Biochemist: The target is a MORN repeat variant from Methanosarcinaceae, possibly a single domain of it: MADRAILLIAVAASGCGDKDTTTYETEDGQKVQVTTGDEEGWCPVGTSWKTSNPTTGEEVSMVYTGTREVDGIQMCVMEYTSSNPADEVARVEYVFSEDSETFSWKSYYANGTVQSEMTMKDGKMTMIDENGQVTEFDQ

The starting minibinder is: MSIKSFIRFLNKHPLLFIKIMKLNKLSYEEMVKTAYEEAAEIDPEEAEEMKPDIEKFFKMYDEFLKSQ

This is the structural model for those sequences.
């Protein structure tokens, strides 16, 4: 028998306190909190996914934090964080346009230095390592 | 075209984004397989349609990792 565990959604609808937040627990004991923000559409600011492991204290979150304008293009900002010291990347700033043709994915070590950056602009994918070495791909 | 469909899918599905951040240290084949399977749990028809985009994204990433 293969030990493929199919991890189906264990839905525990939270009825306590807040209608726009759903909390559930995975089979391995992690708690997942999904908050739906008030804004709809391509950049639902305030929407978040947060996971926590009560045994280890690890927390991971992904949040739509706001919008900003970059080179005349309206961009959505998502922020990923992880408190797990085994994770190489502690934080990501992810910025993307509505049509998904422009984006920037910038990863940071826990000490705040840049681990890597991936940028899509004008049909060109550029990846930059921690030493500033650039690899470029045409789309 | 290209990787656009996969990026658009990631932008709408933060839990998938989180899972992809945990794929480091996997081979190209394992990264693609895992990303496809996780996307298919969300929307199997779209995952099948964007499978070439998933493959292209991770091929570029794999080439980047090997260039370091």
């Amino acid at each position: 028998m293969a030990d493929r565990a199919i991890l189906l959604i264990a839905v525990a609808a939270s009825g306590c306190g807040d209608k726009d937040t759903t909390t559930y627990e995975t089979e391995d004991g992690q708690k997942v909190q999904v908050t739906t923000g008030d804004e709809e559409g391509w950049c639902p600011v305030g929407t978040s996914w947060k996971t926590s492991n009560p045994t280890t204290g690890e927390e991971v979150s992904m949040v739509y934090t706001g919008t900003r304008e970059v080179d005349g293009i309206q961009m959505c900002v998502m922020e990923y964080t992880s408190s797990n010291p085994a994770d190489e990347v502690a934080r990501v700033e992810y910025v993307f346009s509505e049509d998904s043709e422009t984006f920037s994915w910038k990863s940071y070590y826990a000490n705040g230095t840049v681990q890597s950056e991936m940028t899509m602009k004008d049909g060109k994918m550029t990846m930059i390592d921690e030493n500033g070495q650039v690899t470029e791909f045409d789309q | 075209m290209s990787i656009k469909s996969f990026i658009r899918f990631l932008n709408k599905h933060p839990l998938l984004f989180i899972k992809i951040m945990k794929l480091n240290k996997l081979s190209y084949e394992e990264m693609v397989k895992t990303a496809y399977e996780e996307a298919a749990e969300i929307d199997p028809e779209e995952a099948e349609e964007m499978k070439p985009d998933i493959e292209k994204f991770f091929k570029m990433y794999d080439e980047f990792l090997k260039s370091q």

Structural biologist: All structures and binding effects here are inferred by computation, not observed.

Biochemist: The first mutant changes the binder's P to M at position 14 and M to W at 60. What happens?

Structural biologist: It is predicted to be strongly deleterious, with no reliable binding pose. Originally, P14 in helix 2 rests on target W49, M62 and Y64, and M60 in helix 4 on target M125 and F137. Either larger replacement might crowd its site.

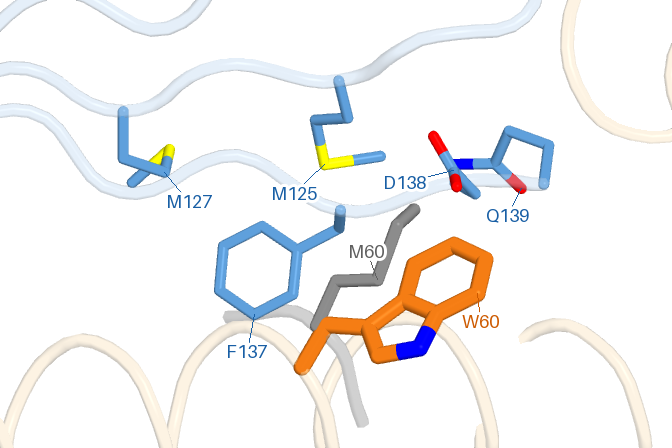
M to W at 60 near target M125 and F137, with the old side chain gray, the new one orange and target residues blue. Only one of the repeated predictions is pictured each time, with dashes for its possible hydrogen bonds; some don't hold up in repeat predictions, and the text doesn't count them.

Biochemist: What about N to V at 11 with F to P at 17?

Structural biologist: The pair is expected to hurt. N11, in helix 1, hydrogen-bonds to target Y64, Y94 and S100; valine keeps only its packing against F96. Proline loses target M62 and may strain helix 2. Either could be responsible.

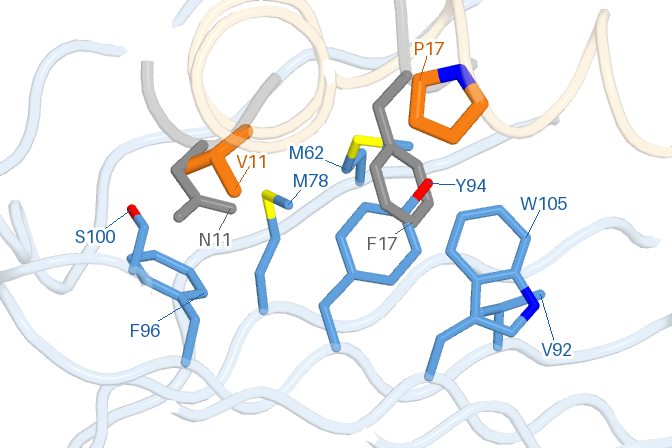
N to V at 11 and F to P at 17, with target Y94, F96 and W105.

Biochemist: And M to F at 60 alone?

Structural biologist: That is predicted to be deleterious. Phenylalanine still touches target M125 and F137, so perhaps a rigid ring fits less comfortably than a flexible chain.

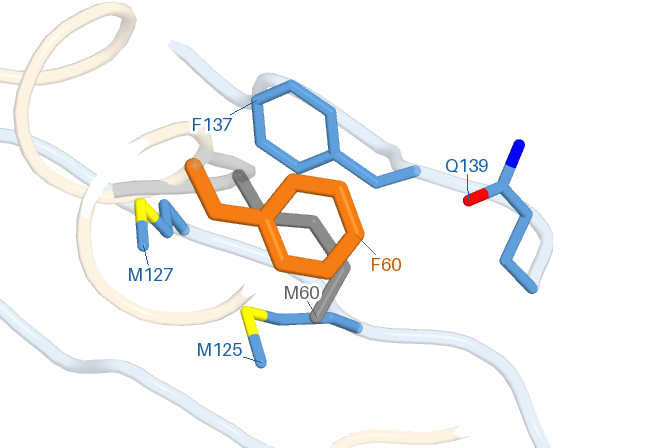
M to F at 60, beside target M125 and F137.

Biochemist: How does R to H at 8 fare?

Structural biologist: It comes out neutral in the predictions. This helix 1 arginine only grazes target S100, and histidine's hydrogen bond there brings no evident gain.

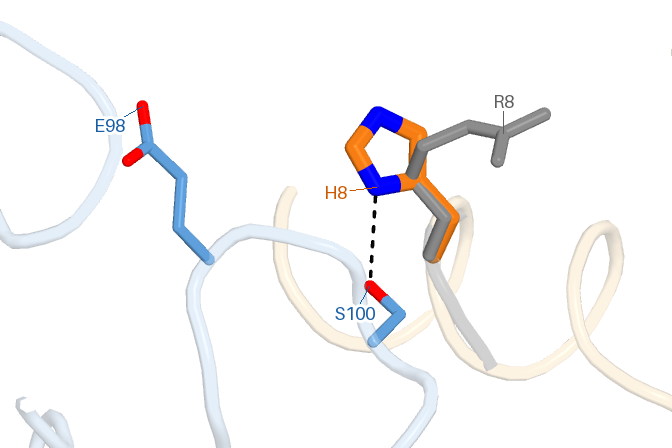
R to H at 8, near target E98 and S100.

Biochemist: What does F to Q at 64 do?

Structural biologist: It is expected to hurt badly, leaving no dependable pose. The ring in helix 4 lies against target S116, M127, I128 and D129, and a polar amide probably cannot replace that broad greasy surface.

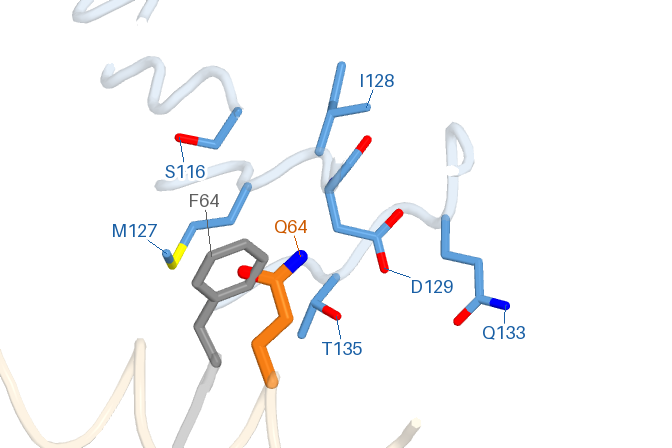
F to Q at 64, with target M127, I128 and D129.

Biochemist: And M to I at 21?

Structural biologist: This swap is predicted to be strongly beneficial and becomes the baseline. From helix 2, isoleucine retains target Y80, V89 and V92 but leaves W105, which binder F57 picks up. Binder N24 also gains a hydrogen bond to target E88. A compact, branched side chain may seat the helix better.

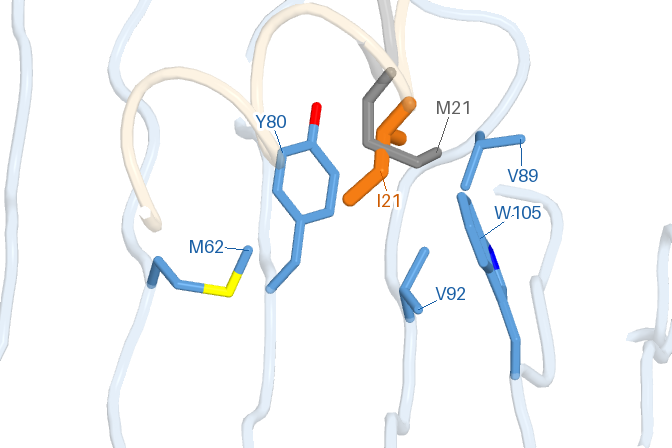
M to I at 21, among target Y80, V89, V92 and W105.

Biochemist: On that baseline, what about M to R at 60?

Structural biologist: I expect a neutral effect. Arginine leaves target M125, keeps F137 and hydrogen-bonds to the backbone of D138. Its long, flexible stem seems an adequate substitute for methionine.

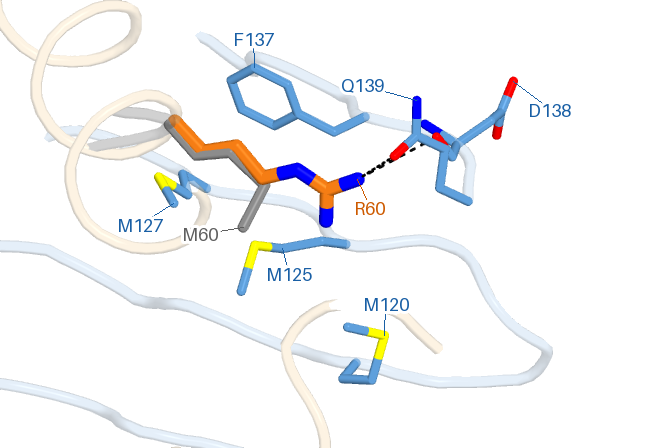
M to R at 60, near target F137 and D138.

Biochemist: Suppose F goes to I at 57 and M to V at 60.

Structural biologist: A strongly deleterious result is predicted. Position 57, in helix 4, keeps target M118 but loses W105, while valine retains methionine's partners. Both swaps shrink side chains and branch them near the backbone, which could loosen packing or weaken the helix.

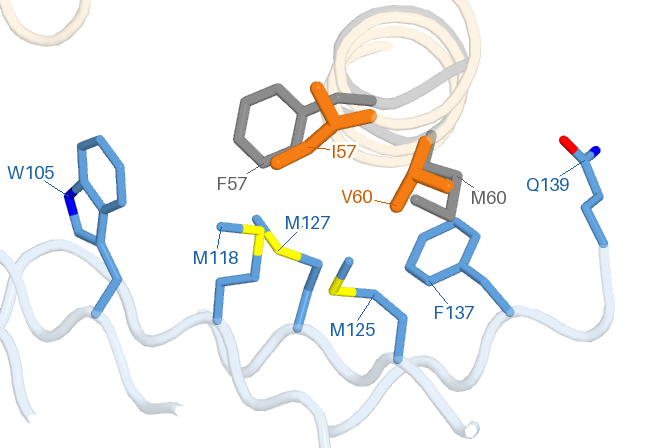
F to I at 57 and M to V at 60, with target W105, M118 and F137.

Biochemist: How about E to R at 63 with F to L at 64?

Structural biologist: Together they are expected to hurt considerably. Position 63 stays on target F137, but leucine trades I128 and D129 for M118. Losing the ring may matter, although the charge reversal could too.

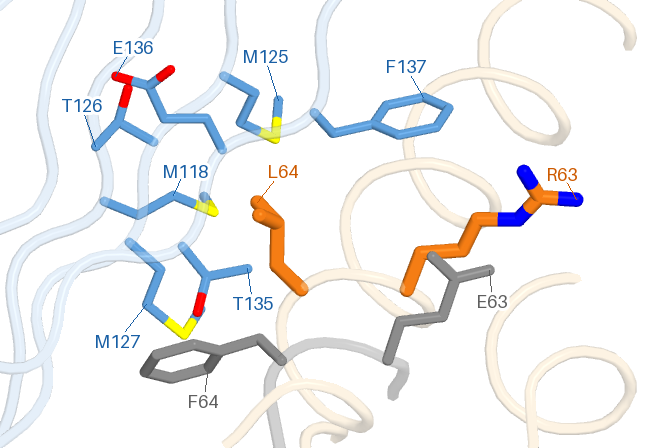
E to R at 63 and F to L at 64, near target M118, M127 and F137.

Biochemist: What happens with K to E at 22?

Structural biologist: The prediction is strongly deleterious. This helix 2 lysine forms salt bridges with target E58 and D87. Glutamate removes them and puts negative charge beside D87, probably causing repulsion.

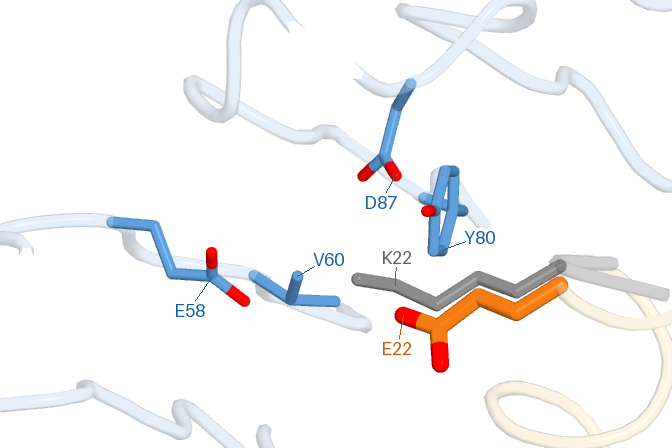
K to E at 22, with target E58 and D87.

Biochemist: And L to F at 15?

Structural biologist: It is expected to hurt substantially. Both residues lean from helix 2 onto target W49, while binder I21 loses target V92. The bulkier ring may nudge the helix, though the contacts explain little.

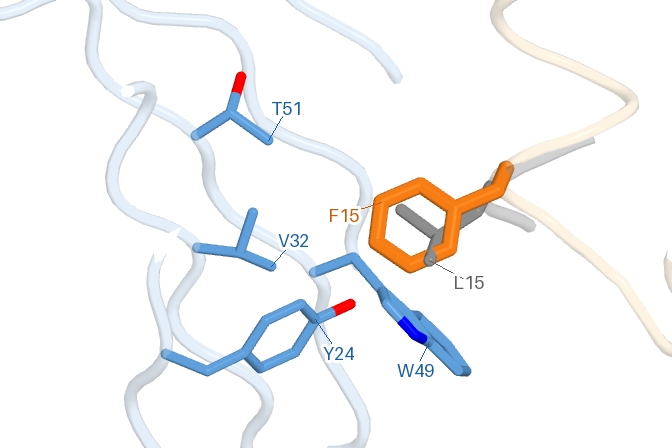
L to F at 15, near target W49 and T51.

Biochemist: What about K to H at 25 with K to Y at 56?

Structural biologist: This mutant is predicted to be highly deleterious. Loop position 25 loses its faint contact with target E88, and 56, in helix 4, exchanges a hydrogen bond to target Q139 for one to D138's backbone. Both swaps remove positive charge near an acidic target.

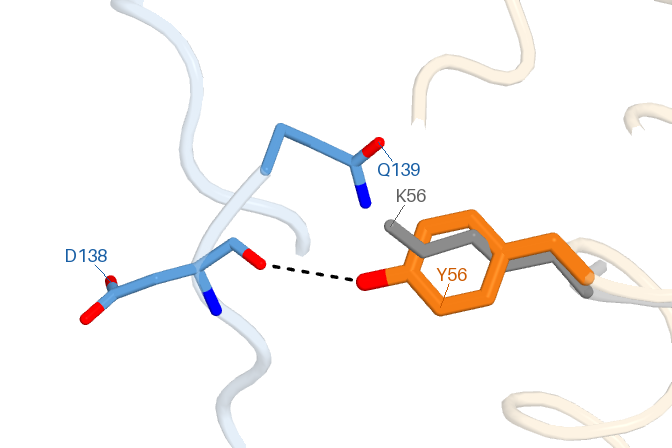
K to Y at 56, beside target D138 and Q139.

Biochemist: And K to H at 25 by itself?

Structural biologist: That too is expected to hurt badly, so histidine could account for the pair's result. It makes no lasting contact, and the binder shifts, with F17 losing target M62 and M78. Lysine's slight contact hardly explains this, though its charge might.

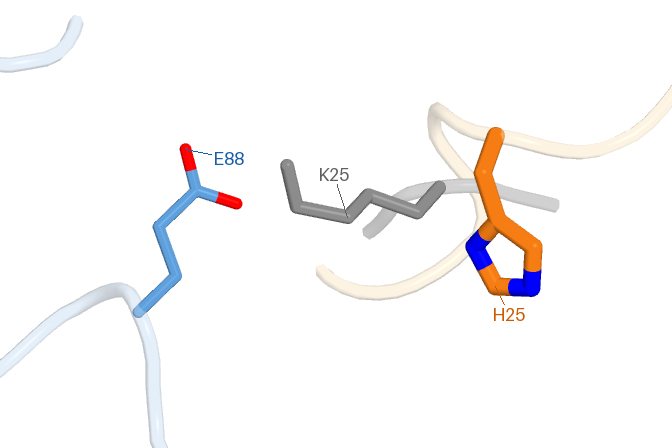
K to H at 25, with target E88.

Biochemist: What if E goes to R at 63 and F to N at 64?

Structural biologist: The predicted effect is severely deleterious. The binder moves, arginine leaves target F137 for a salt bridge with E88, and asparagine holds none of the ring's contacts. That fits a need for F64, without isolating it.

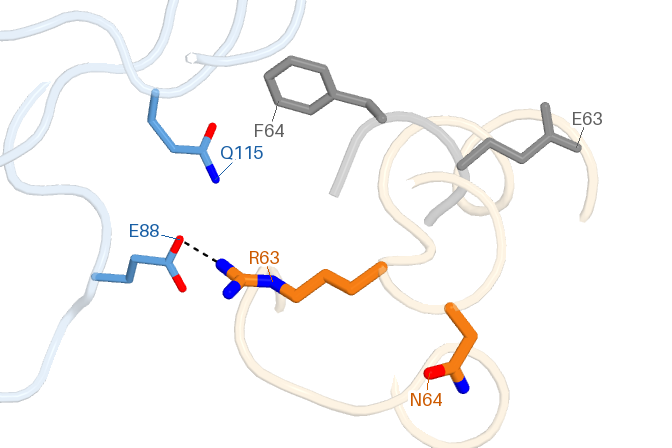
E to R at 63 and F to N at 64 near target E88 and Q115, with the old binder overlaid on the new pose.

Biochemist: How do L to Q at 15 and F to L at 17 fare?

Structural biologist: They are predicted to be beneficial, and both enter the baseline. Glutamine still lies on target W49, and leucine keeps target M62, M78, Y94 and W105. A smaller residue might fit that hydrophobic patch better, but unchanged partners leave the reason open, and neither swap can take sole credit.

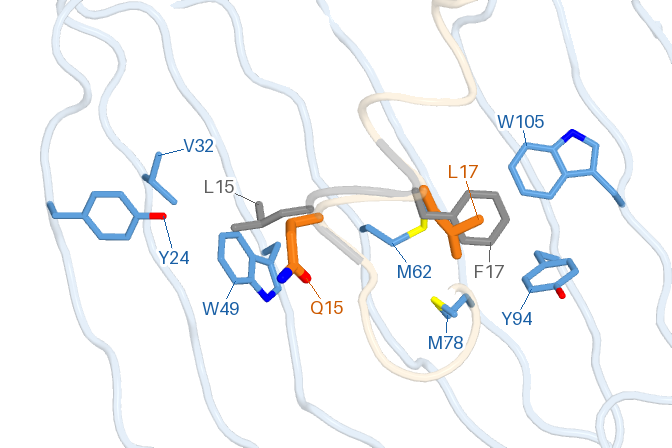
L to Q at 15 and F to L at 17, with target W49, M62, Y94 and W105.

Biochemist: From there, what about K to R at 4?

Structural biologist: It should be neutral, by prediction. Arginine preserves helix 1's salt bridge to target E101, and its added hydrogen bond to D99's backbone makes little difference.

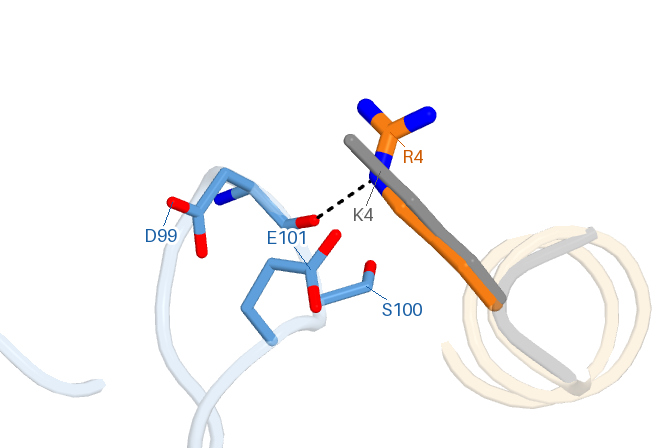
K to R at 4, near target D99 and E101.

Biochemist: And N to L at 24?

Structural biologist: No real change is expected. This loop position loses its hydrogen bond to target E88, which therefore seems dispensable.

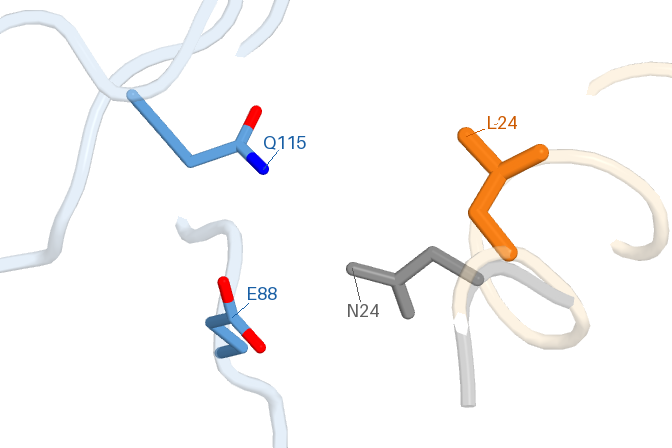
N to L at 24, with target E88 and Q115.

Biochemist: What does K to R at 25 do?

Structural biologist: It is predicted to be neutral. In this baseline lysine forms a salt bridge with target E88, whereas arginine has no stable partner. Given the histidine result, positive charge may matter more than that particular bridge.

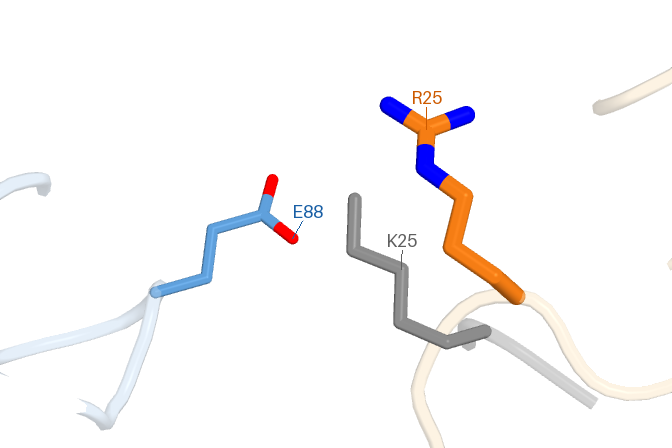
K to R at 25, beside target E88.

Biochemist: And K to E at 4 with I to M at 21?

Structural biologist: That combination is expected to hurt greatly. Glutamate faces target E101 with a like charge, and methionine loses target Y80. Both plausibly contribute, especially since methionine already fared worse here.

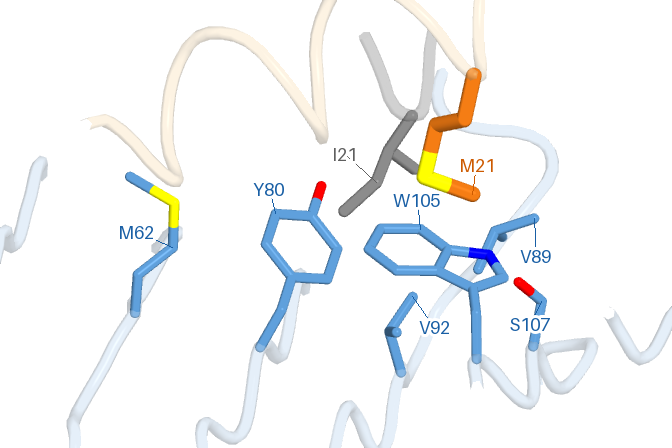
I to M at 21, among target Y80, V89, V92 and W105.

Biochemist: Which design is best overall?

Structural biologist: The one carrying Q15, L17 and I21, predicted to be far better than the start, with a confidently modelled interface: MSIKSFIRFLNKHPQLLIKIIKLNKLSYEEMVKTAYEEAAEIDPEEAEEMKPDIEKFFKMYDEFLKSQ

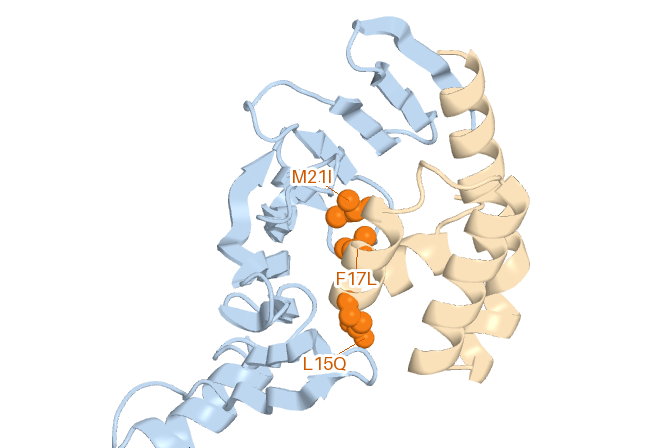
The final complex, with the target pale blue, the binder pale orange and side chains differing from the start as orange spheres.

Biochemist: So what does this target want?

Structural biologist: The predictions favor medium-sized hydrophobic residues on its strands: binder L17, I18 and I21 covering target M62, Y80, V92 and W105. Isoleucine at 21 is the clearest single gain. In helix 4, they favor phenylalanine at 64 against target M127 and a flexible methionine or arginine at 60 against F137. Binder N11, P14 and F57 also look worth keeping, though they only change in pairs.

Around that core, the predictions favor positive charge at binder positions 22 and 25, and probably 4, near target D87, E88 and E101 respectively. They argue against glutamate facing those acids, histidine at 25, rings at 15 or 60, polar residues at 64 and probably proline at 17. Extra hydrogen bonds at the rim offer little predicted benefit.